Client: The target is twitching motility protein PilT from Acidianus.

Target sequence: MECKCLDTDMLIDFLRGKKEAVNYIEKNKGFSLKTTVVNLFELYYGSFLRGKGKEEVDALKDALDILEFRYPEEAGKEFAELSKNGEIIDVRDLLIGVIARENGCTIVTGNAKHFSRINGLKVENYKEIR

Starting minibinder: SQYLKFLIPRLYVGLRMVIDAGPGDSKDLIVEKFLKVRDQILQEVKDDPDLTEAEKREFTREIRKKAEELIAKFRNQ

In silico complex, binder last:
């Protein structure tokens, strides 16, 4: 079964009611929609910095299947390979991408360039859906 | 369903956006504006060609129930 792993920026846009994110969810309600614990961490971090919005993040957590981090060897290998090639990637994006790849998910993000560097990862930009 | 669960966070955000947009508004006015947001979401459910009539009834009931819970919580703060 194909799954969609929703990146933090996609989830934030959805919470804000942005048309592209809302339409993506509506169009793709037949797929398994997931996110990672790293994405969830980023959402909670943002809510605690603002001092509000925890309840919205809790509701998203309940709506999504949350992918655990179970791939330290795979992530370490990918990060080392990118580093040896002189490619800079945020470690959070690296972890998110590896978790999505190891679960056979397409990562859904507005930052496709960052994720396209991860070998074998399918990437979809929700802002470019026709 | 998973889709219904996605509509719930939109209610939370809808209430927060109405509160933030009208910092001087009374609680009654904020609730009135929030109910318009709820009704927009309900209309999206009614218009969804991929939902069965049974799903539309269930989603409408659950969205209204959650909206009433949010209103009650808001009035008690």
């Amino acid at each position: 079964m194909e799954c969609k792993c929703l990146d933090t920026d996609m989830l934030i846009d959805f919470l804000r009611g942005k048309k592209e994110a809302v339409n993506y969810i509506e169009k793709n309600k037949g797929f398994s929609l997931k996110t990672t614990v790293v994405n969830l961490f980023e959402l909670y971090y943002g809510s605690f910095l603002r001092g509000k919005g925890k309840e919205e993040v809790d509701a998203l957590k309940d709506a999504l299947d949350i992918l655990e981090f179970r791939y330290p060897e795979e992530a370490g290998k990918e990060f080392a390979e990118l580093s040896k090639n002189g490619e800079i990637i945020d470690v959070r994006d690296l972890l998110i991408g590896v978790i999505a790849r190891e679960n056979g998910c397409t990562i859904v993000t507005g930052n496709a360039k960052h994720f396209s560097r991860i070998n074998g990862l399918k990437v979809e930009n929700y802002k470019e859906i026709r | 369903s998973q889709y219904l669960k996605f509509l719930i966070p939109r209610l939370y955000v809808g209430l927060r956006m109405v509160i933030d947009a009208g910092p001087g508004d009374s609680k009654d006015l904020i609730v009135e504006k929030f109910l318009k947001v709820r009704d927009q979401i309900l209309q999206e459910v009614k218009d969804d060609p991929d939902l069965t009539e049974a799903e539309k009834r269930e989603f409408t009931r659950e969205i209204r129930k959650k909206a009433e819970e949010l209103i009650a919580k808001f009035r008690n703060q």

Consultant: All structures and binding effects here are computed predictions, not measurements.

Client: What does Lys5→Val do in the binder's first helix?

Consultant: It underperforms in silico. Lys5 rests against the target's Ala63, whereas the valine variant cannot be placed reliably. Valine's branched side chain may suit this helix poorly.

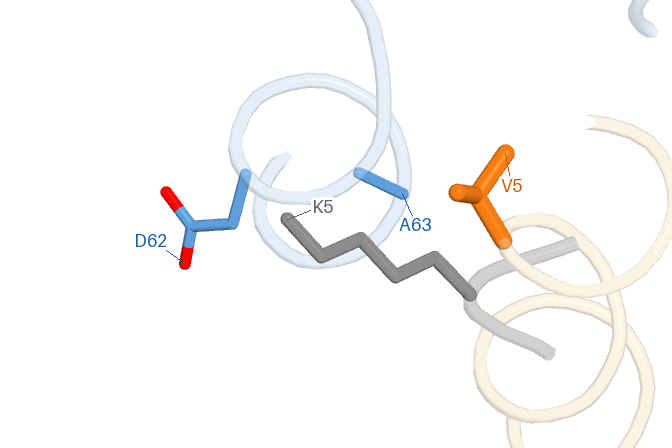
Lys5→Val, with the old side chain gray, the new one orange and target residues Asp62 and Ala63 blue. Here and below, any dashes link polar atoms that lie close in one sampled model; some don't hold up in repeat predictions, and the text doesn't count them.

Client: And Asp20→Asn, farther along that helix?

Consultant: This mutation is predicted to be damaging. Asp20 forms a salt bridge with the target's Lys52. Asparagine, similar in size but neutral, makes no lasting contact, suggesting that the charge matters.

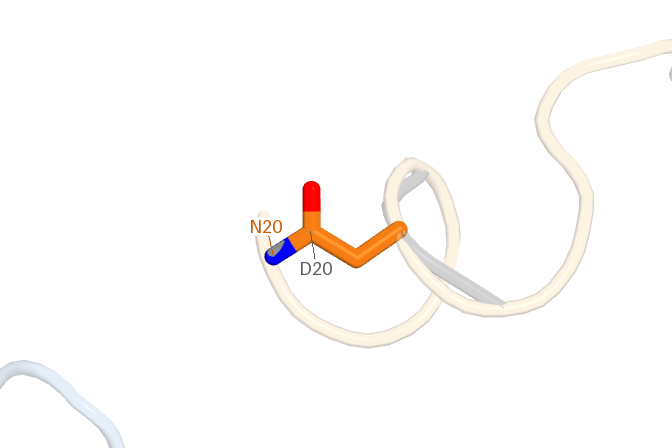
Asp20→Asn, with the old binder overlaid on the new pose and no target residue near enough to draw.

Client: What about Pro9→Lys, also in the first helix?

Consultant: It underperforms badly in silico. Pro9 nestles against the target's Phe14, Ala59 and Leu60, and with lysine no dependable binding arrangement emerges. Burying a charge in that nonpolar patch is probably costly.

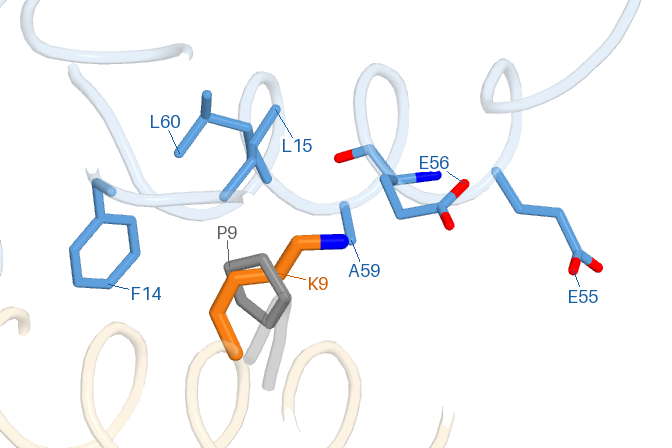
Pro9→Lys amid target residues including Phe14, Ala59 and Leu60.

Client: How does the binder's Arg16→Ile fare?

Consultant: It is predicted to be very damaging. This first-helix arginine lies against the target's Glu56 in a salt bridge. Isoleucine cannot supply that pairing, which may explain why the complex becomes uncertain.

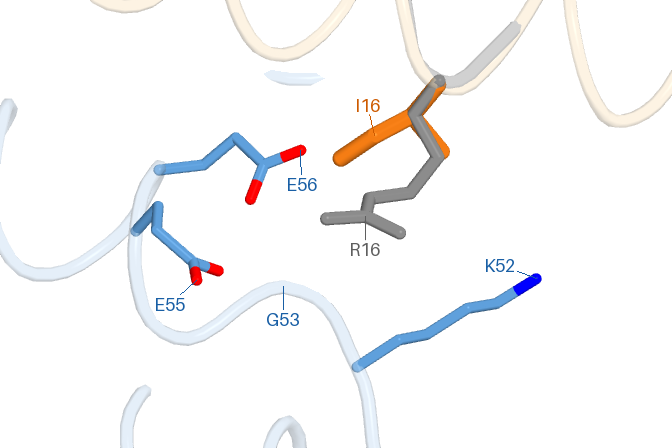
Arg16→Ile overlaid on the earlier pose, near target residues Lys52, Glu55 and Glu56.

Client: What happens with Lys5→Glu?

Consultant: This variant outperforms the starting design in silico and becomes the template for subsequent mutations. Glu5 still touches the target's Ala63, as binder Pro9 now does. Binder Arg10 reaches target Val22, although binder Val13 leaves target Glu56. Binder Asp48 also no longer sits close to the like-charged target Glu26, so the benefit may come from a shift in overall fit.

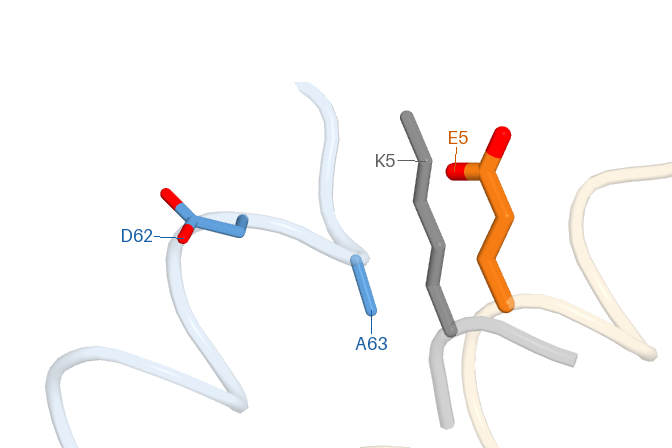
Lys5→Glu beside target residues Asp62 and Ala63.

Client: And Arg16→Lys in the binder?

Consultant: In silico it underperforms the template by a wide margin. Despite keeping the positive charge, it gives no trustworthy pose. Pairing with the target's Glu56 may require arginine's reach and broad hydrogen-bonding tip.

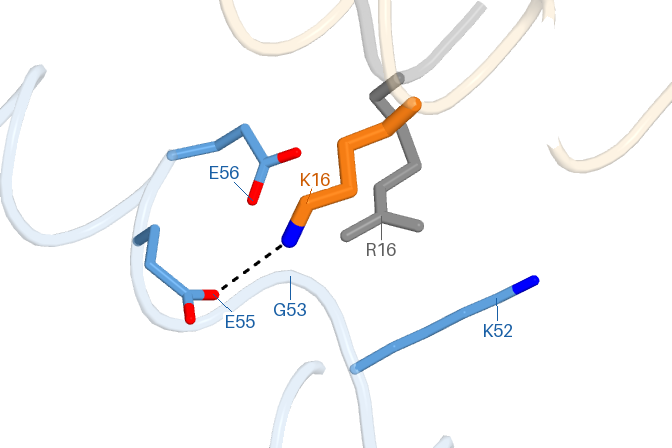
Arg16→Lys near target residues Lys52, Glu55 and Glu56.

Client: What of Val13→Lys in the first helix with Lys73→Arg in the third?

Consultant: Together they are predicted to be highly damaging. Arg73 preserves Lys73's salt bridge to the target's Glu55. Lys13 keeps valine's contact with target Leu15 and adds Glu56, but brings positive charge near the target's Arg16, while binder Pro9 loses target Phe14 and Ala63. Repulsion is plausible, though neither mutation can be blamed alone.

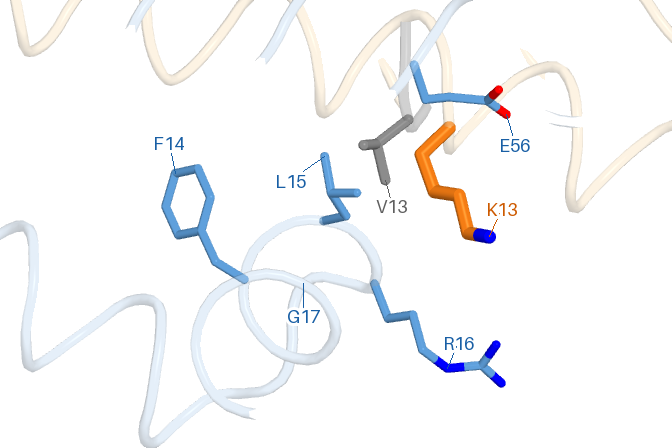
Val13→Lys with target residues including Leu15, Arg16 and Glu56.

Client: How about Val13→Met?

Consultant: That underperforms in silico. Methionine retains the target's Leu15 and extends to Glu56, but binder Pro9 trades target Phe14 for Leu15, and binder Asp48 again approaches target Glu26. A longer side chain may displace the helix.

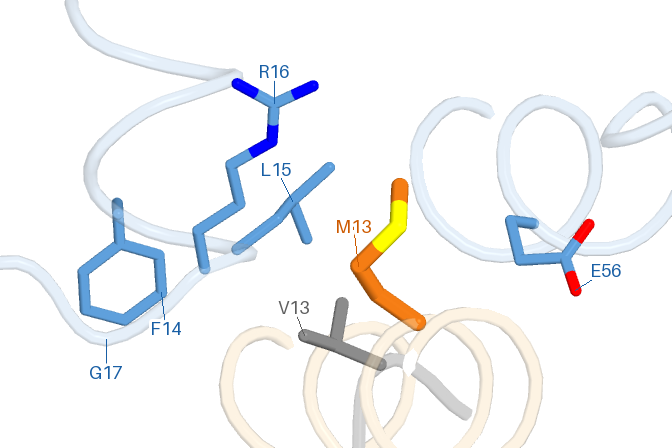
Val13→Met near target residues Phe14, Leu15 and Glu56.

Client: And the neighboring Tyr12→Phe?

Consultant: It is predicted to be severely damaging. Both rings lie against the target's Glu55, Glu56 and Ala59, so local contacts don't explain it. Elsewhere, among other shifts, binder Pro9 loses target Phe14 and binder Arg10 loses target Val22. Tyrosine's hydroxyl may better suit the acidic surroundings.

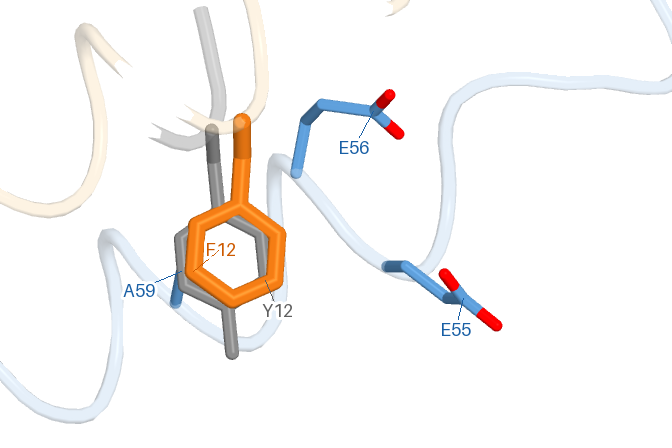
Tyr12→Phe beside target residues Glu55, Glu56 and Ala59.

Client: What does Glu5→Ala do?

Consultant: Alanine underperforms glutamate in silico. It still touches the target's Ala63, but binder Pro9 no longer does. Since alanine favors helices, helix stability alone seems unlikely to explain glutamate's advantage.

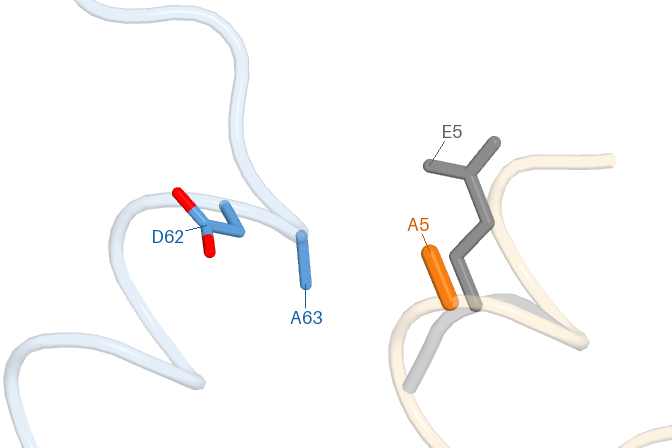
Glu5→Ala next to target residues Asp62 and Ala63.

Client: What about the binder's Arg16→Tyr?

Consultant: This variant underperforms heavily in silico, with no reliable placement on the target. Tyrosine offers bulk and a hydroxyl, but apparently neither replaces the salt bridge to target Glu56.

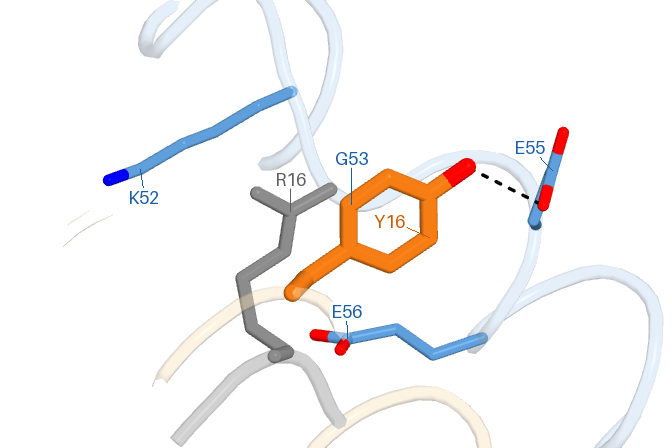
Arg16→Tyr near target residues Lys52, Glu55 and Glu56.

Client: How do Gln2→Thr and Pro9→Ile fare together in the first helix?

Consultant: The pair is predicted to be damaging. Gln2 hydrogen-bonds to the backbone of the target's Leu33 and Ala63, which the shorter threonine only grazes. Ile9 keeps target Phe14, Ala59 and Leu60 but not Ala63, and binder Tyr12 loses target Glu55 and Glu56. The missing hydrogen bonds may matter, but the mutations' effects aren't separated.

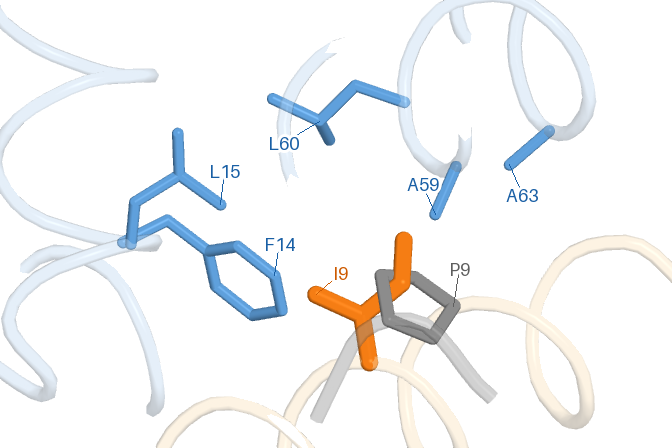
Pro9→Ile among target residues including Phe14, Ala59 and Leu60.

Client: And Tyr3→Trp with Asp20→Ala, at opposite ends of that helix?

Consultant: They underperform sharply in silico. In the template, Tyr3 leans on the target's Ile25, Glu26 and Lys29, and Asp20 pairs with its Lys52. The variant's position is uncertain. Alanine removes the charge and tryptophan may crowd its site, so either could contribute.

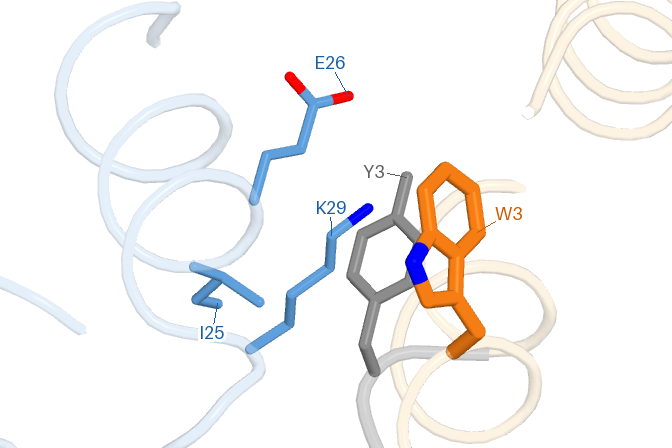
Tyr3→Trp overlaid on the earlier pose, with target residues Ile25, Glu26 and Lys29.

Client: What happens with Asp20→His?

Consultant: It is predicted to be very damaging, leaving no convincing pose. Histidine is bulkier and lacks the negative charge, again suggesting that the target's Lys52 needs an acidic partner.

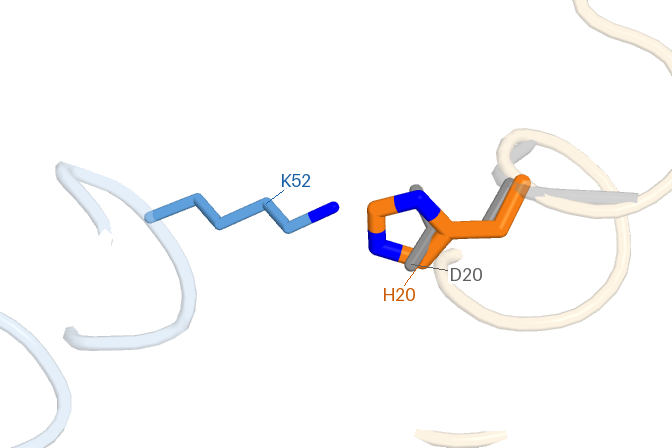
Asp20→His overlaid on the earlier pose, beside target Lys52.

Client: How about Lys73→Asp?

Consultant: This is predicted to be tolerated, with no clear gain, so the template keeps lysine. Aspartate gives up the salt bridge to the target's Glu55 and finds no stable replacement, suggesting that this bridge contributes little.

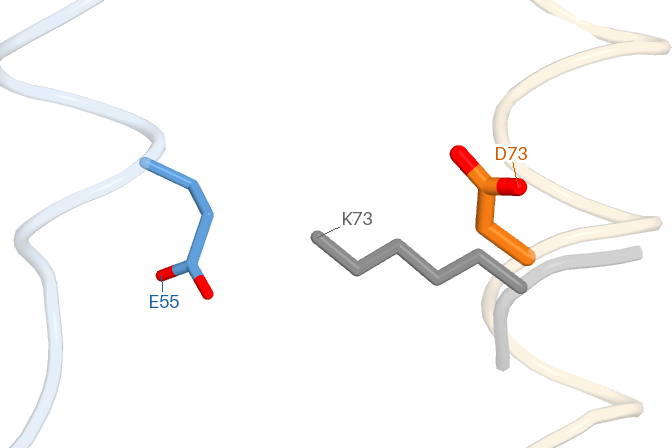
Lys73→Asp with target Glu55.

Client: What of Met17→Leu in the first helix with Lys36→Ala in the second?

Consultant: The combination outperforms the template in silico, and both mutations carry forward. Met17 only brushes the target's Arg16 and Gly17, whereas Leu17 settles against that arginine. Binder position 36 has no persistent target contact either way. Leucine's closer fit may help, but an indirect contribution from alanine remains possible.

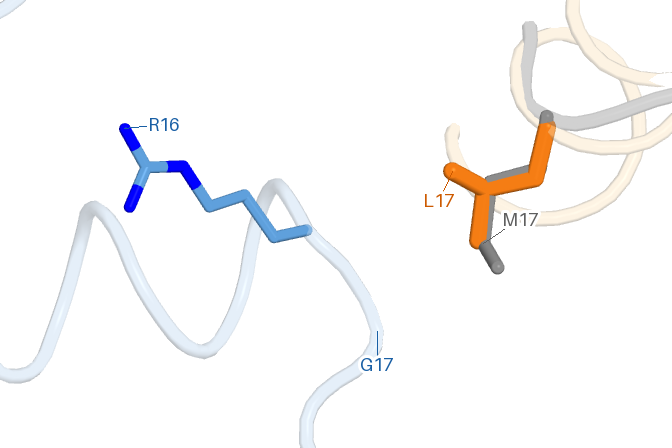
Met17→Leu beside target residues Arg16 and Gly17.

Client: And Pro9→Val?

Consultant: It is predicted to be advantageous and joins the template. Valine keeps the target's Phe14, Ala59 and Leu60 while dropping Ala63. Binder Tyr3 gains contact with target Ile25, and binder Tyr12 loses target Glu56. Valine may help by staying compact and nonpolar while supplying the backbone hydrogen-bond donor that proline lacks.

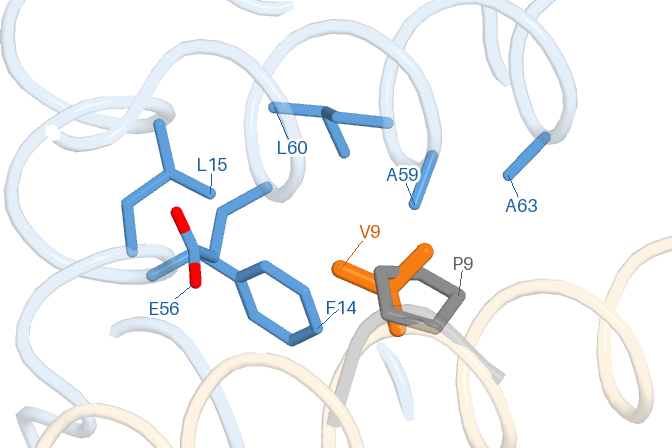
Pro9→Val amid target residues including Phe14, Ala59 and Leu60.

Client: What does Glu53→Gln do in the binder's third helix?

Consultant: It performs about the same in silico, so the template stays. Neither side chain consistently reaches the target, which probably explains why.

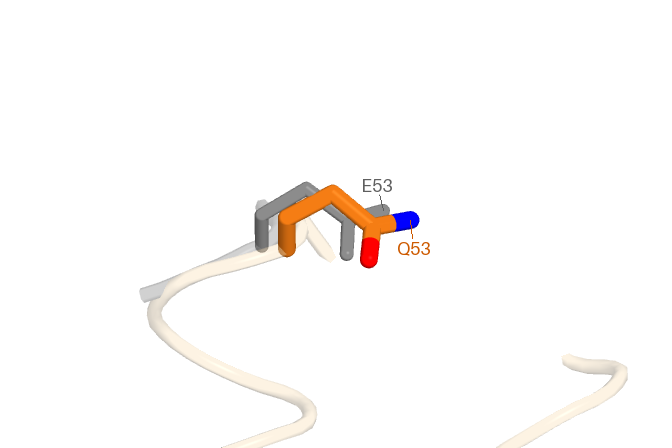
Glu53→Gln, with no target residue close enough to show.

Client: Which design comes out best overall?

Consultant: The one carrying Lys5→Glu, Pro9→Val, Met17→Leu and Lys36→Ala. It far outperforms the start in silico, with a confidently predicted interface.

Its sequence: SQYLEFLIVRLYVGLRLVIDAGPGDSKDLIVEKFLAVRDQILQEVKDDPDLTEAEKREFTREIRKKAEELIAKFRNQ

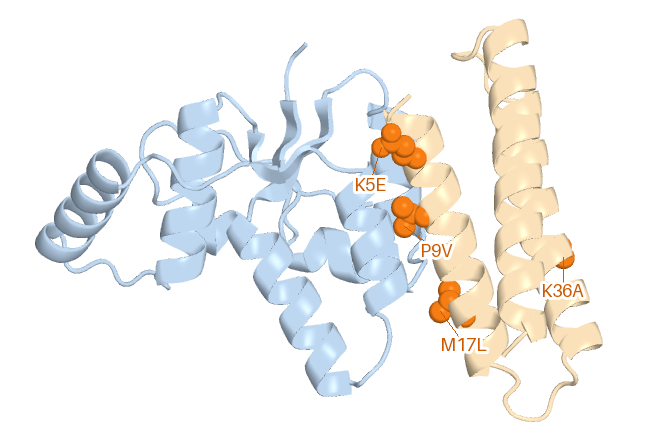
The final complex, with the target pale blue, the binder pale orange and side chains that differ from the start as orange spheres.

Client: So what does this target want from a binder?

Consultant: The predictions favor a helix with a nonpolar center and polar anchors. Binder Phe6 covers the target's Phe14, Ile25, Leu33, Leu60 and Leu64, though no variant probes it. Beside it, compact nonpolar residues suit positions 9 and 13, with valine favored at both. The anchors appear to be arginine at binder position 16 for target Glu56, aspartate at 20 for target Lys52 and, less certainly, glutamine at 2 for the target's backbone. The binder also fares best with Tyr12, Glu5, and Leu17 together with Ala36. Its Tyr3 and loop residues Asp48 and Asp50 meet target Lys29, but their individual importance is unknown.

The predictions argue against putting lysine into the nonpolar center, lengthening residue 13, removing Tyr12's hydroxyl, or replacing the binder's Arg16 or Asp20, even with close chemical relatives.